Interviewer: What chemical problem does this site on the Rhodococcus ANTAR domain-containing protein pose?

Designer: Its mostly helical surface mixes nonpolar side chains with charged ones, so a binder must cover the former without stranding the latter. All structures and binding outcomes here are predictions from modeled complexes, not measurements.

Interviewer: The target sequence is: MSDSQRTQIDIGVGILVGLCGYSPDEAFAELTAFAHRHKVGLISTTKALTLLAQTAPTTAGIENSATEAARLRWHSILQRADPQIIEHAA

The starting minibinder is: SLMEEWLQDPLKIGKEMLKLAKKDSKATKKITKKQVKDLKKAVKLLEKLLKDPKAPPLKALDPVLEIASVASKMKTKDKELKAAMQAFFDIVN

Folding the sequences together gives this model.
């Protein structure tokens, strides 16, 4: 259980390191700040970010407060990194 | 910072959980002494890391997840302890 949770959080950290040029601690700070501001769990936050990174042009699937907030915060950054970019203003 | 505020919640709830777990363990014996010891160790490490300005913030994730792991295995009927455990799970999940 905790191994799977740690893996999910590390994936979110890695996404921000790779796309935003953050250090791991800066990425952790961004994820936890997001979670705190939006009153969502840390795992939910990283899952929402991972979904955006995997399928950036789509809004399909389950919408929840973490997914919507993550799209508003990171969508434009993720669109610039995707070679099949369809830019979506948040 | 919002990250520092985020980290204060698991510390506060973790301390309350430890207090309640010690009491419940003595009363019911369903929470083992090892579980209380593991919880205490994780809470103390979290507190130490949050007080250390040189500690990388990401290091605090280890004791936070360890508290969640211990809490997920604790068995209790105490409503206050259950509420503290659920509040902690809500932060992580």
């Amino acid at each position: 259980m905790s191994d799977s949770q740690r893996t999910q959080i590390d994936i979110g950290v890695g996404i921000l390191v790779g796309l935003c040029g953050y250090s791991p601690d800066e990425a952790f700070a961004e994820l936890t700040a997001f979670a705190h501001r939006h009153k969502v769990g840390l795992i939910s936050t990283t899952k929402a970010l991972t979904l955006l990174a995997q399928t950036a042009p789509t809004t399909a699937g389950i919408e929840n407060s973490a997914t919507e907030a993550a799209r508003l915060r990171w969508h434009s950054i993720l669109q610039r990194a995707d070679p099949q970019i369809i830019e979506h203003a948040a | 910072s919002l990250m520092e505020e985020w980290l204060q919640d698991p510390l506060k709830i973790g301390k309350e959980m430890l207090k309640l777990a010690k009491k419940d363990s003595k009363a019911t014996k369903k929470i083992t002494k090892k579980q209380v010891k593991d919880l205490k160790k994780a809470v103390k490490l979290l507190e130490k890391l949050l007080k250390d300005p040189k500690a990388p913030p990401l290091k605090a994730l280890d004791p936070v997840l360890e508290i969640a792991s211990v809490a997920s295995k604790m068995k209790t009927k105490d409503k206050e302890l259950k509420a503290a455990m659920q509040a902690f799970f809500d932060i992580v999940n």

How do they meet?

Designer: Binder helix 1 lies along target F28 to R37, helix 3 meets target R6, I9 and F28, and the binder's tail hydrogen-bonds to the backbone of target L42 to S44. This design is our initial reference, the best so far, against which a candidate is judged.

Interviewer: What do the binder substitutions Q8E, D90N and I91M do?

Designer: Predicted binding is reduced. Position 8 has no lasting target contact, 90 only grazes the target, and 91 keeps its backbone bond to target L42. Binder E5 loses its hydrogen bond to target H36, but no single substitution can be blamed.

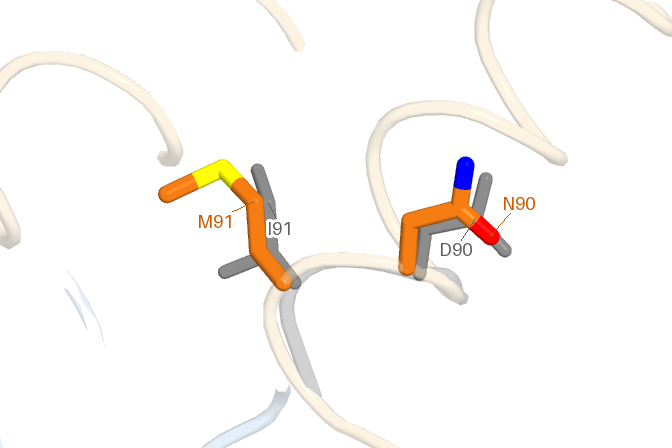
I91M and D90N, with old side chains gray and new ones orange; target residues, where drawn in close-ups, are blue. Here and below, any dashes link polar atoms that lie close in one sampled model; the text follows the consensus of the predictions, so the two can differ.

Interviewer: And S25H, L58Y and A60S?

Designer: This candidate is expected to be a stronger binder and becomes the reference. In helix 3, Y58 keeps leucine's contacts with target P24, D25 and F28, reaches V13 and hydrogen-bonds to D10. A ring tipped with a hydroxyl plausibly suits that mixed patch, though the other substitutions, both outside the interface, may contribute.

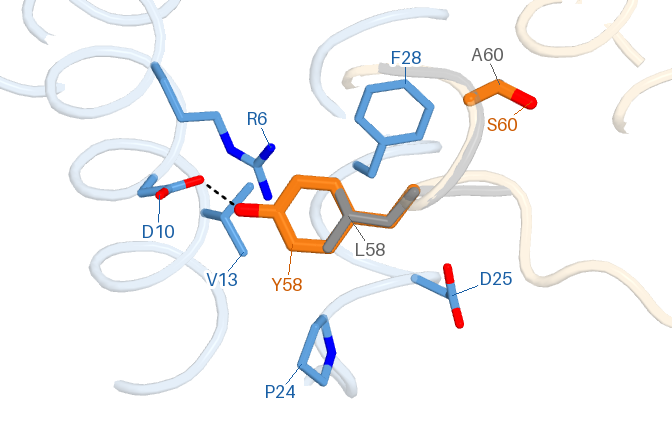
L58Y and A60S, with target D10, V13, P24 and F28.

Interviewer: What about P56V with S69E?

Designer: Predicted binding is essentially unchanged, so the reference stays. Both positions only skim the target, before and after. Binder P57 and Y58 lose contacts with target D25, apparently at little cost.

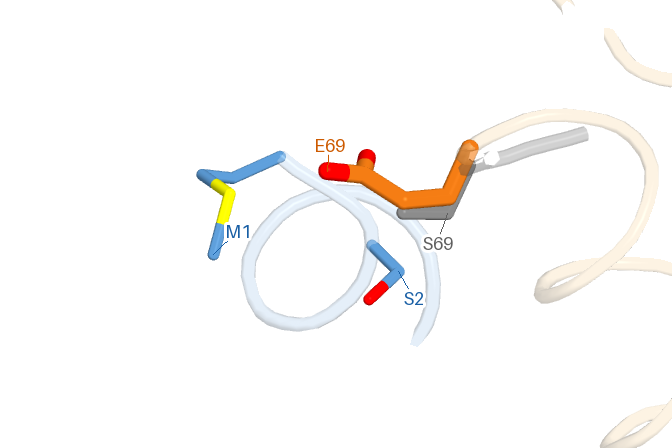
S69E, with target M1 and S2.

Interviewer: And D90N alone?

Designer: It is about as likely to bind, by the model. Either residue in helix 4 just brushes target G41, so the charge seems unimportant.

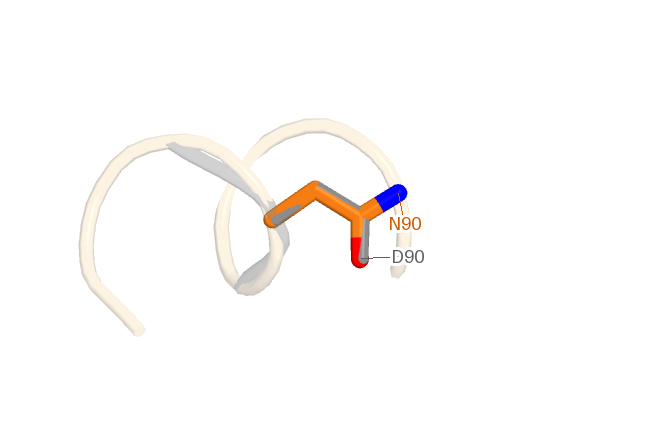
The binder's D90N substitution.

Interviewer: How do Y58D, L61D and L65M fare?

Designer: Predicted binding is greatly reduced, and the binder cannot be placed reliably. The old helix 3 residues cover target I9, V13 and F28. Aspartates would probably be costly to bury there, and one at 58 could repel target D10.

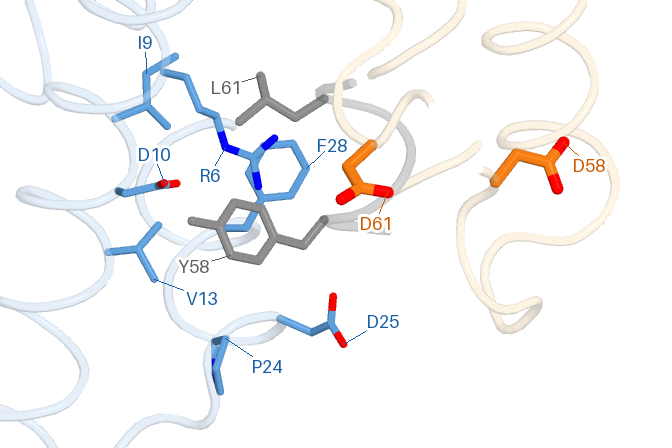
L61D and Y58D laid onto the earlier design's pose, with target I9, D10, V13 and F28.

Interviewer: What of E5D, Y58F and L61Y?

Designer: A much weaker binder is expected. The shorter D5 loses target H36, and F58 lacks the hydroxyl that bonds to target D10. Y61 trades target R6 for L42, while binder L2 and P57 lose some packing, suggesting that the extra bulk shifts the fit.

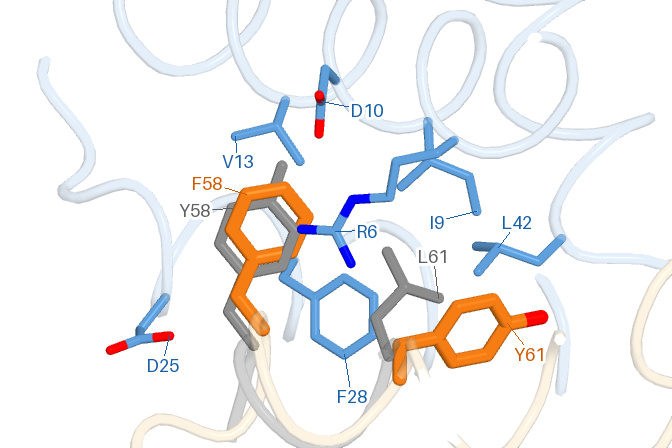
Y58F and L61Y, with target R6, D10, F28 and L42.

Interviewer: And W6F, L61P and L65F?

Designer: This candidate is far less likely to bind, by the model, and has no dependable placement. In the reference, W6 rests against target T32, H36 and L42, and both leucines against target R6 and I9. Proline may disrupt helix 3 and the phenylalanines may fit poorly, but these effects cannot be separated.

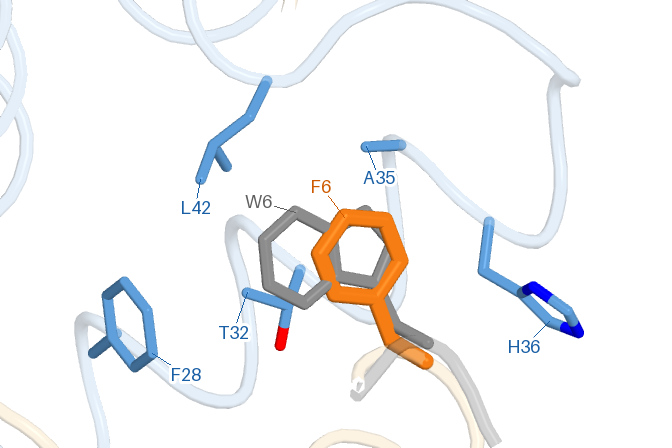
W6F, with target T32, H36 and L42.

Interviewer: What does V64I do?

Designer: Predicted binding is improved, making this the reference. Neither residue holds a target contact, so the interface doesn't explain it. Isoleucine might steady helix 3, being larger and more comfortable in a helix than valine.

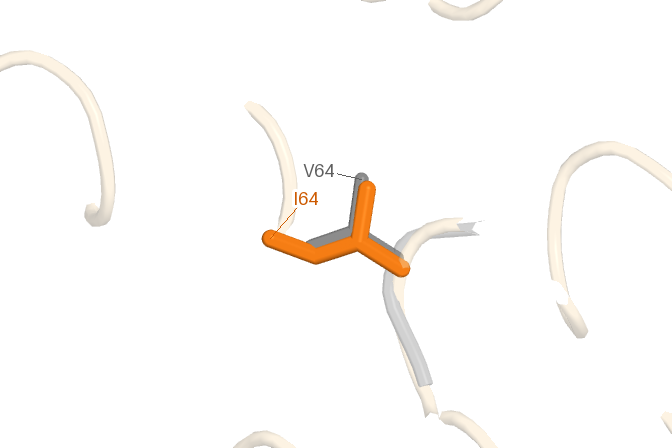
The binder's V64I substitution.

Interviewer: How about M3I with L7K?

Designer: Predicted binding is sharply reduced. In helix 1, I3 loses methionine's contact with target T32, and K7 loses leucine's with target F28. Binder L2 and E5 also let go of target H36, so this helix may need well-fitted nonpolar side chains to stay seated.

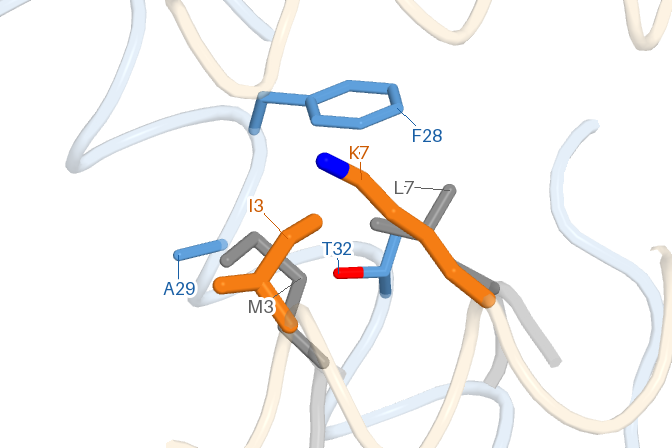
M3I and L7K, with target F28, A29 and T32.

Interviewer: And I91M alone?

Designer: It is expected to be a weaker binder. The backbone bond from this helix 4 position to target L42 persists, leaving the decline unexplained by contacts.

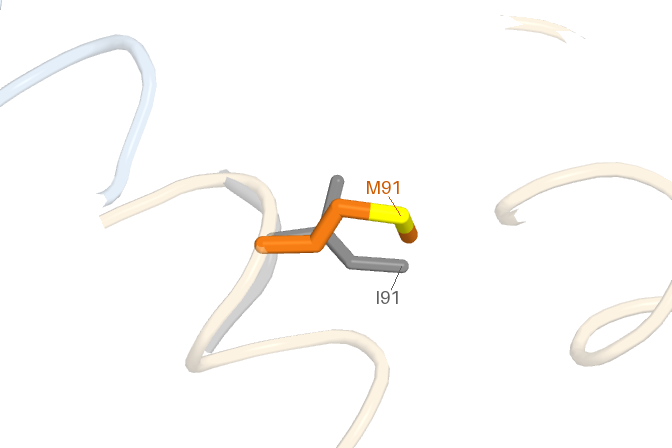
The binder's I91M substitution.

Interviewer: What happens with Y58M, D62W and V92T?

Designer: Binding is less likely, by the model. M58 still covers target V13 and F28 but loses D10 and P24, while W62 gives up the salt bridge to target R6. T92 keeps its backbone bonds. The lost polar pairings are a plausible cause.

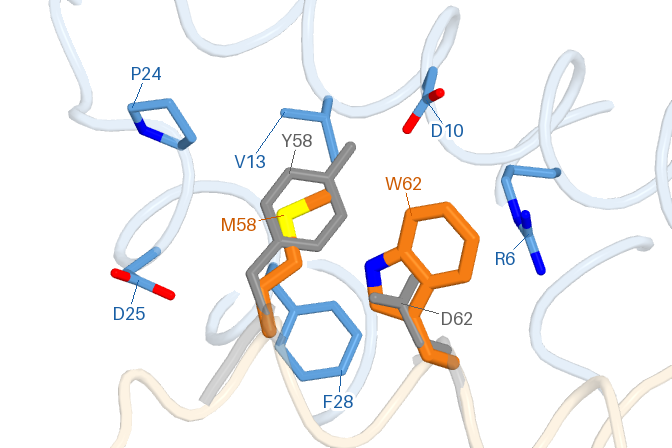
Y58M and D62W, with target R6, D10, V13 and F28.

Interviewer: And with M3G, L7E and Y58H?

Designer: Predicted binding is greatly reduced. G3 and E7 hardly reach the surface around target F28 that methionine and leucine cover, and H58 retains only target F28. Stripping nonpolar cover from both helices probably matters.

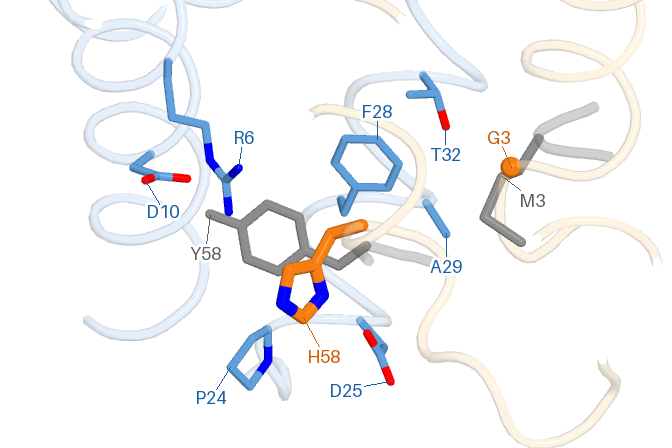
Y58H and M3G, with target D10, F28, A29 and T32.

Interviewer: What about Y58L with V92S?

Designer: This is expected to be a much weaker binder. L58 loses target D10 and V13. At the end of helix 4, S92 keeps the backbone bond to target I43 but loses that to L42, perhaps because a small polar residue holds the tail less firmly.

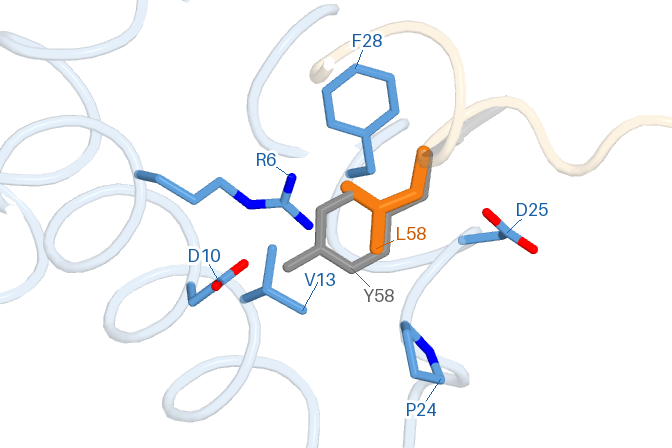
Y58L, with target D10, V13, P24 and F28.

Interviewer: And K29E with I91M?

Designer: Predicted binding is reduced, as with I91M alone. Loop position 29 engages the target with neither charge, and 91 keeps its bond to target L42, so contacts offer no reason.

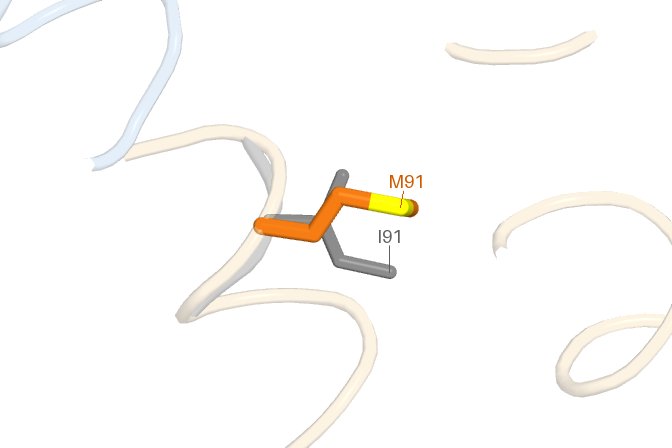
A close view of I91M.

Interviewer: What does F88M do?

Designer: It leaves predicted binding about the same and isn't carried forward. Neither side chain at this helix 4 position has a lasting target contact.

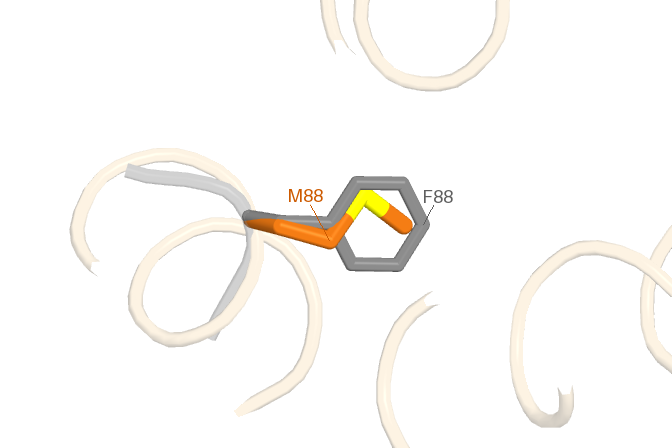
The binder's F88M substitution.

Interviewer: How do L2G, Y58L and V92I fare?

Designer: The candidate is about as likely to bind, by the model, and the reference stands. G2 only grazes target A33 and H36, where leucine packs, L58 again loses target D10 and V13, and binder L7 leaves target F28. I92, however, keeps the backbone bonds to target L42 and I43. Either isoleucine offsets the losses, or serine accounts for much of the drop with Y58L and V92S.

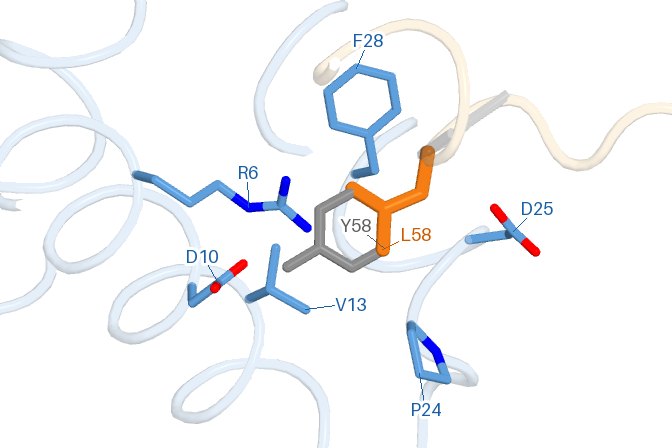
Y58L, with target D10, V13, D25 and F28.

Interviewer: And P10L with I91M?

Designer: Predicted binding is improved, and this becomes the reference. Contacts don't show why: position 10 stays off the target, 91 keeps its bond to target L42, and binder L7 loses target F28. Since I91M alone is unfavorable against the same reference, P10L appears responsible, by itself or in combination. Replacing proline may stabilize helix 1.

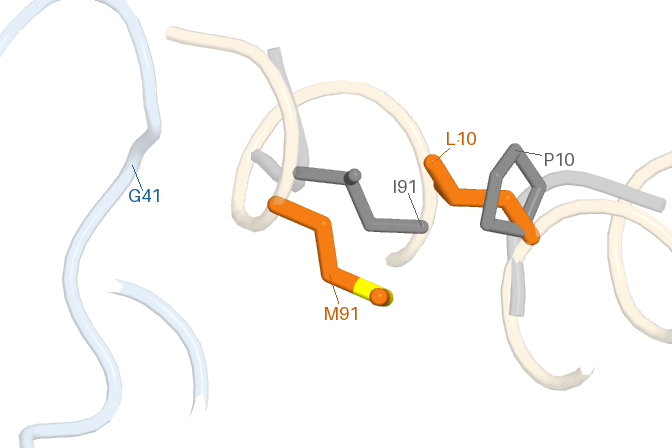
I91M and P10L, with target G41.

Interviewer: Which design is best overall?

Designer: That one, carrying P10L, S25H, L58Y, A60S, V64I and I91M. It is expected to be a much stronger binder than the start, and its interface is modeled with confidence.

Its sequence is: SLMEEWLQDLLKIGKEMLKLAKKDHKATKKITKKQVKDLKKAVKLLEKLLKDPKAPPYKSLDPILEIASVASKMKTKDKELKAAMQAFFDMVN

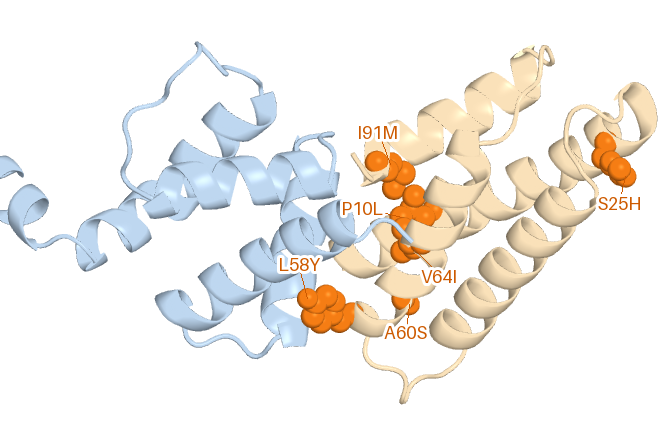
The final complex, target pale blue and binder pale orange, with side chains that differ from the start as orange spheres.

Interviewer: So what does this target want from a binder?

Designer: The predictions favor nonpolar cover from binder M3 and W6 around target T32, and from binder L61 and L65 over target I9. They favor tyrosine at 58, spanning target F28 and D10, although leucine is tolerated in one combination. They also favor an acid at 62 opposite target R6, and valine or isoleucine at 92, where the tail pairs with the target backbone.

Candidates fare worse with charges at 7 or 61, aspartate at 58, proline or tyrosine at 61, glycine or isoleucine at 3, or polar residues at 92, though all of that evidence comes from grouped substitutions. Outside the interface, the predictions favor I64, and L10 alongside M91, possibly because they support the helices that meet the target.